How can a binder hold a surface that is largely acid and exposed backbone? Such groups are comfortable in water, and burying them costs energy unless they find new partners. This site, on an actinomycete Activator of Hsp90 ATPase homologue 1/2-like C-terminal domain-containing protein, combined an acidic strand, an acidic helix and a loop bearing an isoleucine.

Target: MGFPDRIERTVELAQPPATVCTADGLSAWFGDEAEIDLRPGGLGRVAWIGDRSAEIRVARVEEPAVFGFTWQVDGMPEDDPRRTYVEFTLHARDGGTRLTVVESGFAQLPDGQYPATYRSHLEGWARELDELAASLDGS

Starting nanobody: EVQLVESGGGLVQTGDSLRLSCAASGSISDIKIAAWFRQAPGKQRELVARVKIGGPPRYADFAKVRFTISRDTAKQTVYLQMSSLRPEDTAVYYCAVGKSYNQYWGQGTQVTVSS

This is the structural model for those sequences.
């Protein structure tokens, strides 16, 4: 099946990159609960109520402009070694931020798993980023 | 450990209002988030509303206008105020909280909305 390997979504935020993509910033907005050792090779955990928490492995940090990590894809067995890669890229814009999120690696998923997982992540990023934008506008 | 007990469910008519309560007890310090979910017969459990400590509430699309989640910190209780109820709101409603990357769930309370 010719399903896409990656998701990309851009959002405009009313706060500067350091409010969004630092250890404190990410802990405030990313998921319902998050703690991240924001350095290459660092570990982190992000939880959403009602879902399994995700263990993340930090791969790239150029704080506060770039944050890249891998995580296990939801719906896979707990011991499955396959991971997708997520990268946040932040550009300062007029006192705010243009945030782009790219998640890639979906082509490695089994055909039976792929459609539901890809759509779930596509909708999840849209919702997560829209909520972030709304929360920062009220700041 | 955290124990959650929901109450306030029952049989109501289309258009009615109902307030669900979720009393929390046990090791309740450091709760980070509270939420309400619901599950109708034959359907998957779905989020209704959630609220992070210190943050604004967030709602599923079907709940944005008609439902309000709130907390009473003094009573350690989470509420779901439901208004303009419809038959499609019929479900078991579950309270959940998140603490230290663990989740705790109540037993659920039945809400039935008749036409």
């Amino acid at each position: 099946m010719g399903f896409p390997d990656r998701i990309e979504r851009t959002v405009e935020l009313a706060q500067p990159p350091a409010t969004v993509c630092t250890a404190d910033g990410l802990s405030a907005w990313f998921g319902d609960e998050a703690e991240i050792d924001l350095r290459p090779g660092g570990l982190g955990r992000v939880a959403w109520i009602g879902d399994r928490s995700a263990e993340i492995r930090v791969a790239r940090v150029e704080e506060p402009a770039v944050f890249g990590f891998t995580w296990q894809v939801d719906g896979m067995p707990e011991d499955d070694p396959r991971r997708t890669y997520v990268e946040f890229t932040l550009h300062a814009r007029d006192g705010g931020t243009r945030l782009t999120v790219v998640e890639s690696g979906f082509a490695q998923l089994p055909d039976g798993q792929y459609p539901a997982t890809y759509r779930s992540h596509l909708e999840g990023w849209a919702r997560e980023l829209d909520e972030l934008a709304a929360s920062l506008d009220g700041s | 450990e955290v124990q959650l007990v929901e109450s306030g469910g029952g049989l109501v008519q289309t258009g009615d209002s109902l307030r669900l309560s979720c009393a929390a007890s046990g090791s309740i310090s450091d709760i980070k988030i509270a939420a309400w979910f619901r599950q109708a017969p034959g359907k998957q459990r779905e989020l209704v509303a959630r609220v992070k400590i210190g943050g604004p509430p967030r709602y599923a699309d079907f709940a944005k206008v008609r439902f309000t989640i709130s907390r009473d910190t003094a009573k350690q209780t989470v509420y779901l105020q439901m208004s303009s109820l419809r038959p499609e709101d019929t479900a078991v409603y579950y309270c959940a909280v998140g603490k230290s990357y663990n989740q705790y769930w109540g037993q659920g309370t039945q809400v039935t909305v008749s036409s």

All structures and binding outcomes here were computed, not measured. Numbering is sequential along each chain, and replacements always refer to the binder.

Initially, binder I33, A35, F37 and A96 surrounded target I49, while binder R50 formed salt bridges with target D32 and E131. From the binder's CDR3 loop, Y101 lay along the acidic strand and Q103 hydrogen-bonded to the isoleucine's loop. Each trial was compared with the baseline, the best design so far.

## Trial 1: D30N, I33A, S100N

The predicted interaction between the target and the D30N/I33A/S100N variant was essentially unaffected. The shortened binder residue 33 lost target I49, while binder K52 gained a hydrogen bond to target S27, perhaps compensating. Binder N100 kept its backbone bond to target E33, and position 30 made no steady contact. The baseline stayed.

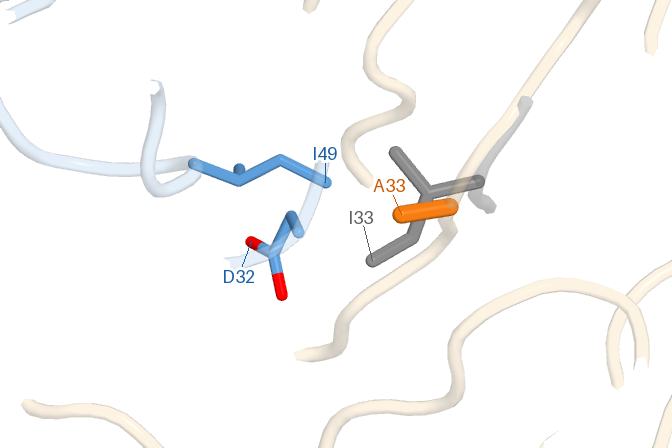
I33A beside target D32 and I49, with the old side chain gray, the new one orange and target residues blue. These views use one predicted model apiece and draw its polar contacts as dashes; the text goes by what most predictions agree on, which may be fewer bonds.

## Trial 2: G98I, Q103N

The G98I/Q103N variant's modelled grip was about as tight as before. Binder I98 reached target E33, A47, W48 and I49, and binder N103 preserved the loop hydrogen bonds, but binder K32 left target E33. Added contact brought no net benefit, and neither replacement was kept.

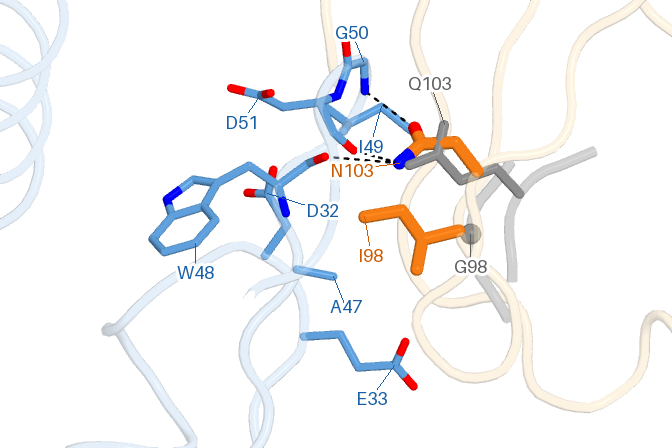
Q103N and G98I near target E33 and A47 through D51.

## Trial 3: A35V, A96V

A35V with A96V: a far worse predicted binder. Both alanines had touched target I49, and the variant could not be placed reliably. The branched valines probably crowded the space that the isoleucine occupied.

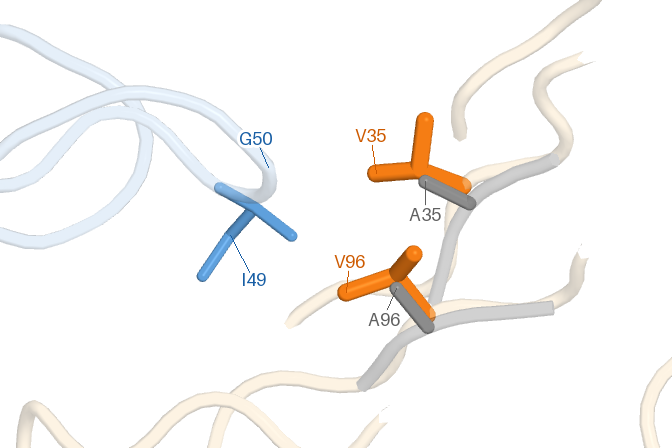
A35V and A96V beside target I49 and G50.

## Trial 4: R58K, G98E, Y101P

With R58K, G98E and Y101P, the binder was predicted to hold the target far less firmly, and no dependable complex emerged. Proline lacks both an aromatic ring and an amide hydrogen, so it may have broken the pairing with target E33. The glutamate also added negative charge near that acid.

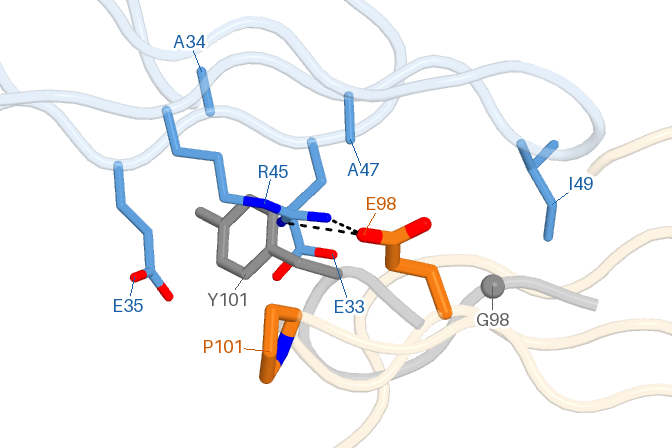
Y101P and G98E near target E33, E35, R45 and I49.

## Trial 5: R50L, G98Y, Y101I

R50L, G98Y and Y101I seemed to diminish predicted affinity greatly, leaving the binding geometry uncertain. Leucine could not reproduce the salt bridges to target D32 and E131, though added bulk at binder position 98 or the missing ring at 101 may also have mattered.

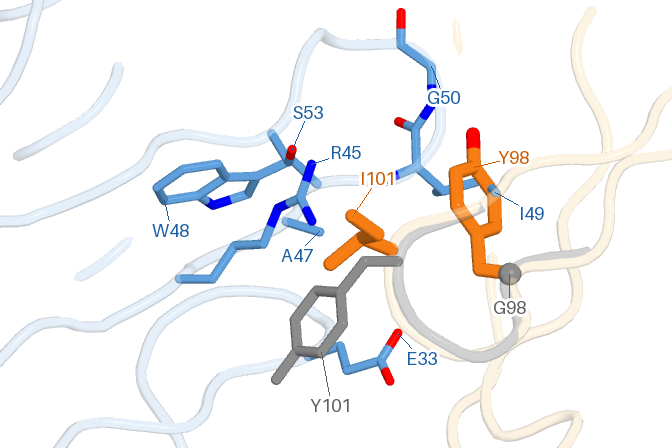
Y101I and G98Y laid onto the baseline pose, near target E33, R45, A47 and I49.

## Trial 6: R58M, Y101F

The computed interaction between the target and the R58M/Y101F variant benefited, making it the baseline. Binder F101 gave up tyrosine's hydrogen bond to the target E35 backbone but added packing against target E35 and V46, suggesting a closer fit without the hydroxyl. Binder M58 still touched target E131, and binder K52 gained a bond to the target W29 backbone. Neither replacement was tested alone.

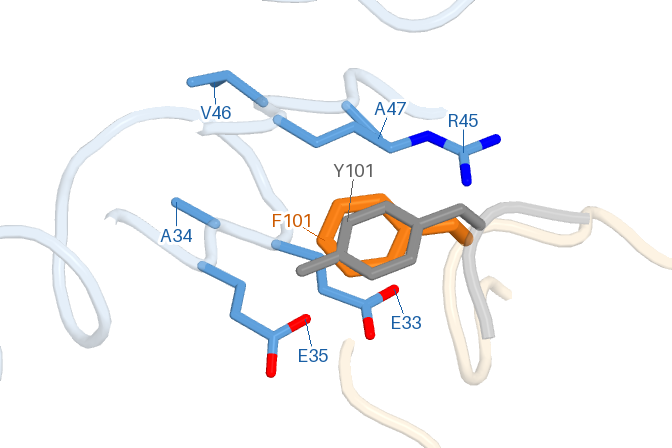
Y101F among target E33 through E35 and R45 through A47.

## Trial 7: K32T, I33E, P56A

The K32T/I33E/P56A variant's predicted grip was far looser, with no trustworthy placement. Binder I33 had rested against target D32 and I49, so glutamate there plausibly met both a like charge and a nonpolar neighbor. The other replaced residues had touched target E33 and S135.

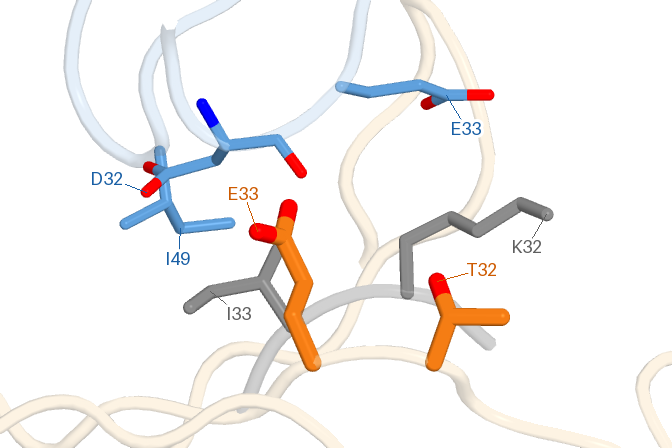
I33E and K32T laid onto the baseline pose, beside target D32, E33 and I49.

## Trial 8: K32R, A34V

K32R with A34V: no appreciable change in predicted binding. Binder R32 retained the positive charge beside target E33 and added a hydrogen bond to the target S27 backbone, while binder position 34 still made no lasting contact. The baseline stood.

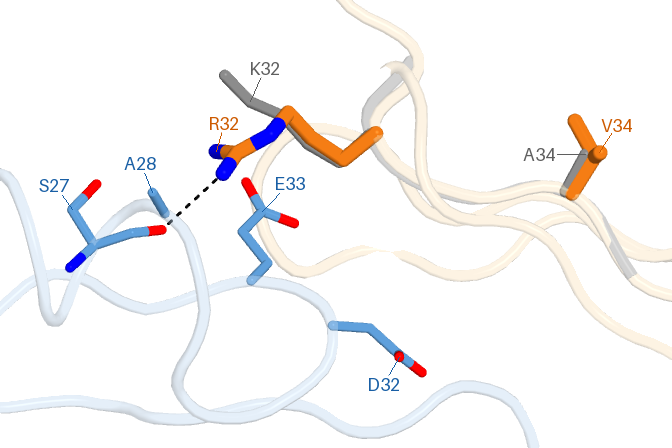
K32R and A34V with target S27, A28, D32 and E33.

## Trial 9: G98P, F101T

With G98P and F101T, the modelled binder held the target far less firmly and found no convincing orientation. Threonine was probably too small to span target E33 to A47 as the ring had, and proline may have distorted CDR3.

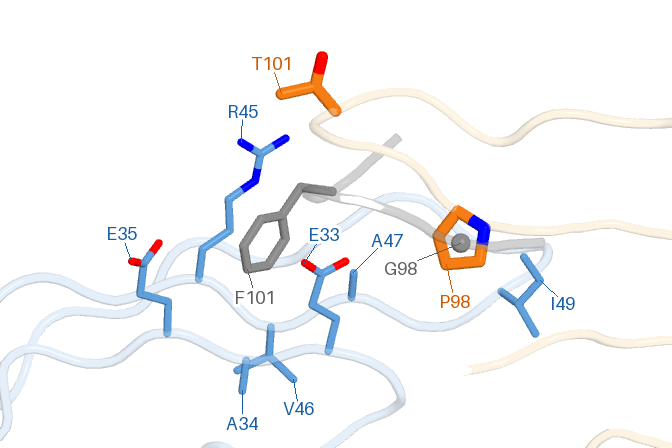
F101T and G98P laid onto the baseline pose, near target E33, R45, A47 and I49.

## Trial 10: R50S, K52I, S100T

R50S, K52I and S100T appeared to diminish computed affinity. Binder S50 lost the salt bridges to target D32 and E131, and isoleucine could not donate lysine's hydrogen bonds to the backbone of target A28, W29 and G31. Binder T100 kept its backbone bond, making the CDR2 replacements the likelier cause.

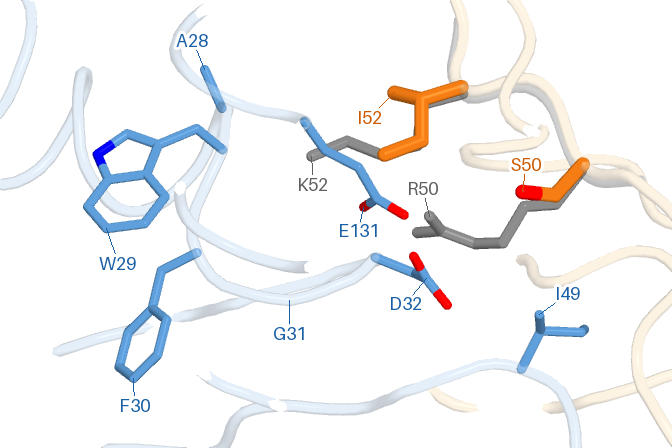
K52I and R50S near target A28 through D32 and E131.

## Trial 11: R50L, K52R, K99R

The predicted interaction between the target and the R50L/K52R/K99R variant suffered. Binder R52 formed a salt bridge with target D32 but lost the bonds to target A28 and W29, and binder L50 bridged neither acid. Relocating the arginine was apparently no substitute. Binder position 99 still only grazed target E33.

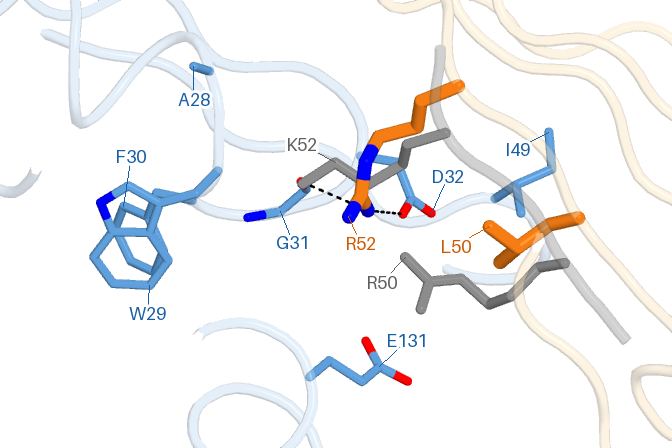
K52R and R50L near target A28 through D32, I49 and E131.

## Trial 12: A35M, A96F, F101Y

The A35M/A96F/F101Y variant's computed grip was far looser, and its position was unresolved. Tyrosine had been tolerated in the starting design, so the likelier problem was bulk replacing the alanines around target I49, as in trial 3.

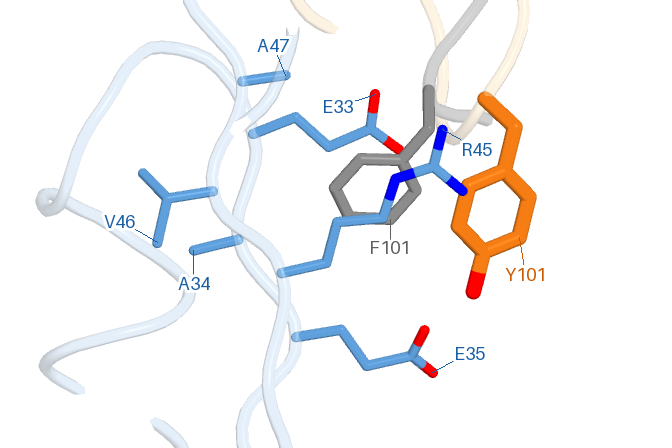
F101Y laid onto the baseline pose, among target E33 through E35 and R45 through A47.

## Trial 13: A96M, S100G, Q103Y

A96M, S100G and Q103Y: a far worse binder in the prediction. Binder Y103 touched target E33 and I49 but lacked glutamine's bonds to the backbone of target W48, G50 and D51. Binder M96 still met target I49 while binder A35 lost it, suggesting a displaced loop. Binder G100 retained its backbone bond.

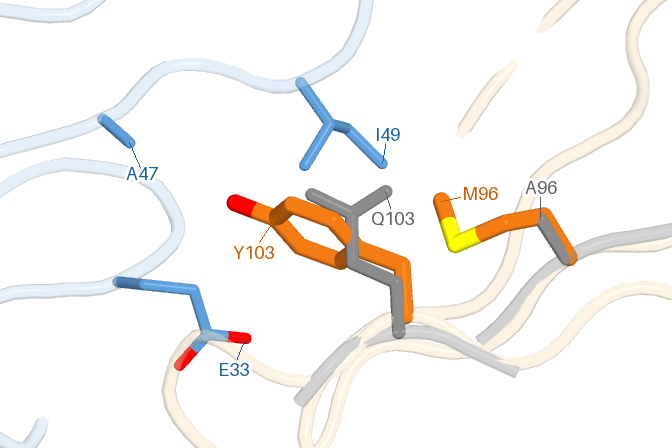
Q103Y and A96M near target E33, A47 and I49, with the old binder laid onto the new pose.

## Trial 14: I33T, G98D

With I33T and G98D, the binder was expected to hold the target less firmly. Binder T33 gained a hydrogen bond to the target D32 backbone, but binder D98 sat close to target E33, and binder A35 and A96 lost target I49. Repulsion and poorer packing probably outweighed the new bond.

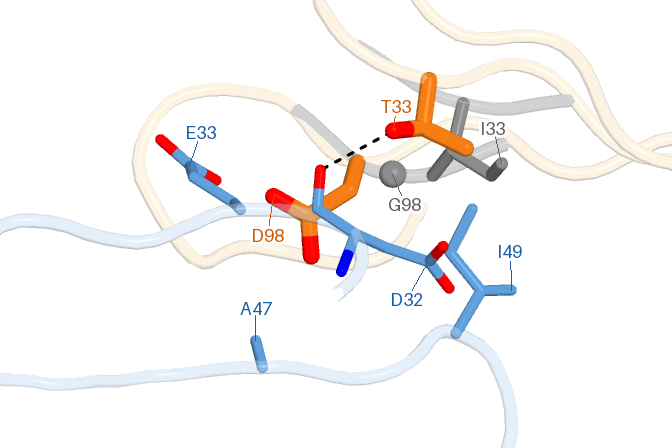
I33T and G98D beside target D32, E33, A47 and I49.

## Trial 15: I33A, M58R, G98L

I33A, M58R and G98L seemed to enhance predicted affinity, and all entered the baseline. Binder L98 lay against target D32, A47 and I49, where glycine had offered little, and binder A33 kept target D32 and I49. The restored binder R58 formed a salt bridge with target E131. Packing and charge may both have helped, although trial 2 showed that a hydrophobic residue 98 guaranteed no gain.

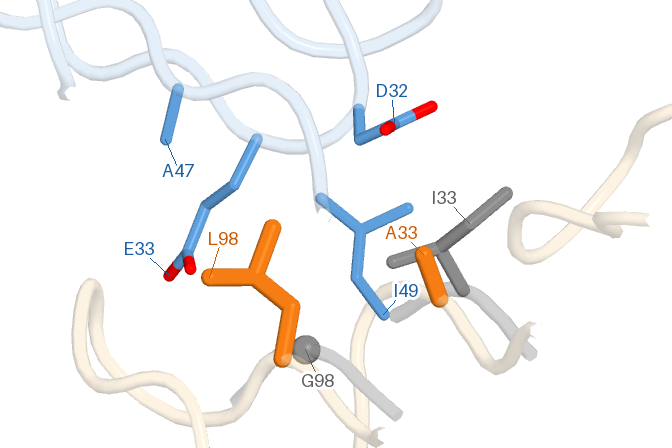
G98L and I33A beside target D32, E33, A47 and I49.

## Trial 16: P56G, Q103N

The modelled interaction between the target and the P56G/Q103N variant benefited, and both replacements were carried forward. Binder N103 kept the bonds to target G50 and D51 but lost target W48 and I49, while binder G56 merely brushed target E131. These contacts did not explain the gain.

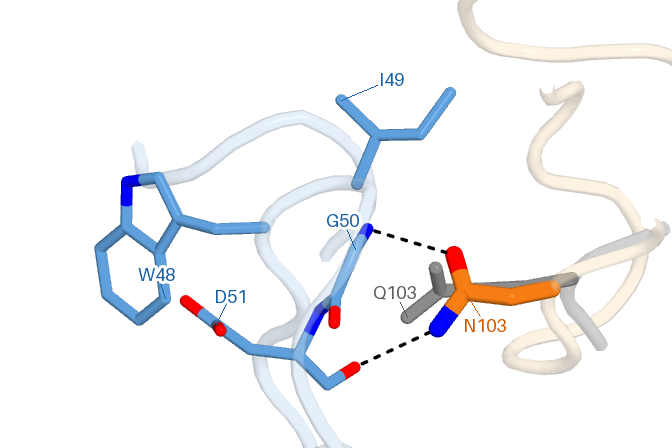
Q103N beside target W48 through D51.

## Trial 17: R50N, K99E, F101Y

The R50N/K99E/F101Y variant's predicted grip was far looser. Binder N50 lost the salt bridges, and binder E99 put an acid at the fringe of target E33. Binder Y101 regained its bond to target E35 but lost packing there and at target A47. Poorer charge matching was a plausible cause.

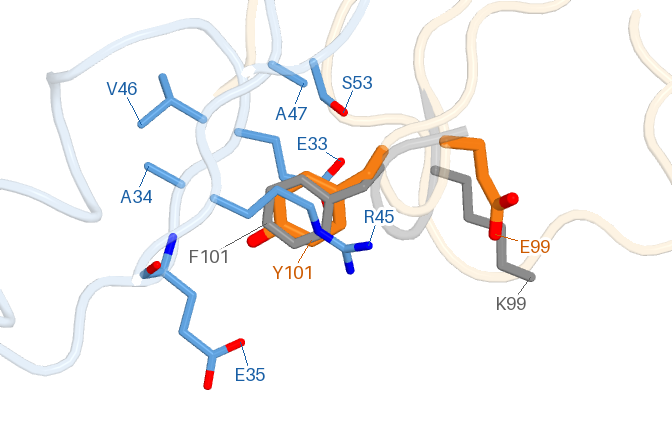
F101Y and K99E near target E33, E35, R45 and A47.

## Trial 18: K52H, R58K

K52H with R58K: a worse predicted binder. Binder H52 bonded to the backbone of target D32 instead of A28, W29 and G31. Binder K58 touched target E131 but lacked arginine's salt bridges to target E128 and E131, suggesting that reach and geometry mattered alongside charge.

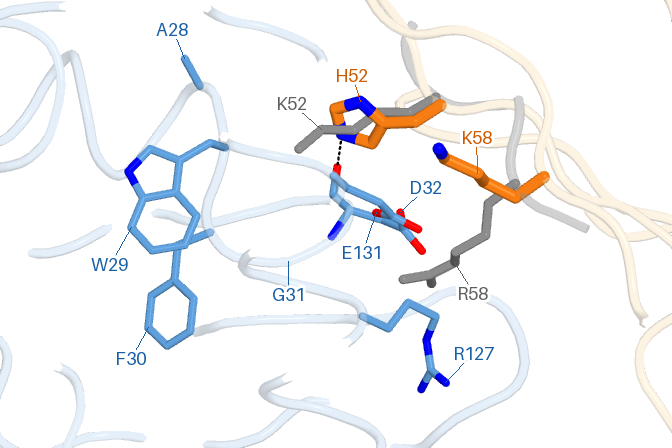
K52H and R58K near target A28 through D32, R127 and E131.

## What the predictions favored

The best design came from trial 16. It carried I33A, P56G, G98L, Y101F and Q103N, and was predicted to bind far better than the start.

Final nanobody: EVQLVESGGGLVQTGDSLRLSCAASGSISDIKAAAWFRQAPGKQRELVARVKIGGGPRYADFAKVRFTISRDTAKQTVYLQMSSLRPEDTAVYYCAVLKSFNNYWGQGTQVTVSS

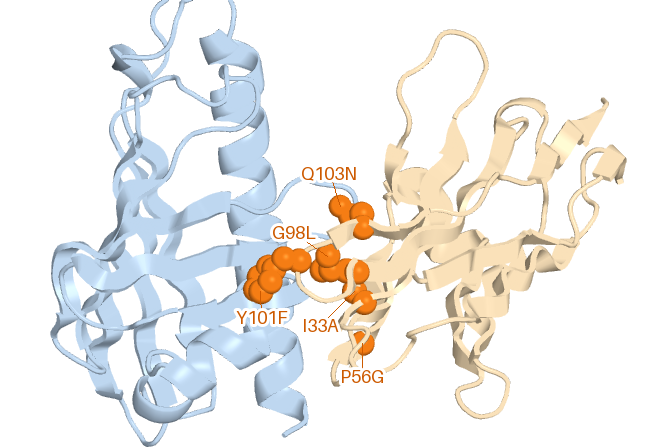
The final complex, with the target pale blue, the binder pale orange and side chains that differ from the start as orange spheres.

Because replacements came in groups, individual preferences remained inferences. The predictions favored arginines at binder positions 50 and 58 for target D32, E128 and E131, and lysine at binder position 52 for the nearby backbone carbonyls. Around target I49, they favored small alanines at binder positions 35 and 96, with leucine at 98 accompanied by alanine at 33. The binder also fared best with phenylalanine at 101 along the strand and an amide side chain at 103 bonding to the loop backbone.

The predictions disfavored designs that enlarged binder residues 35 and 96, placed acids at 33, 98 or 99, removed the ring at 101, or surrendered the polar contacts of 50, 52 and 103.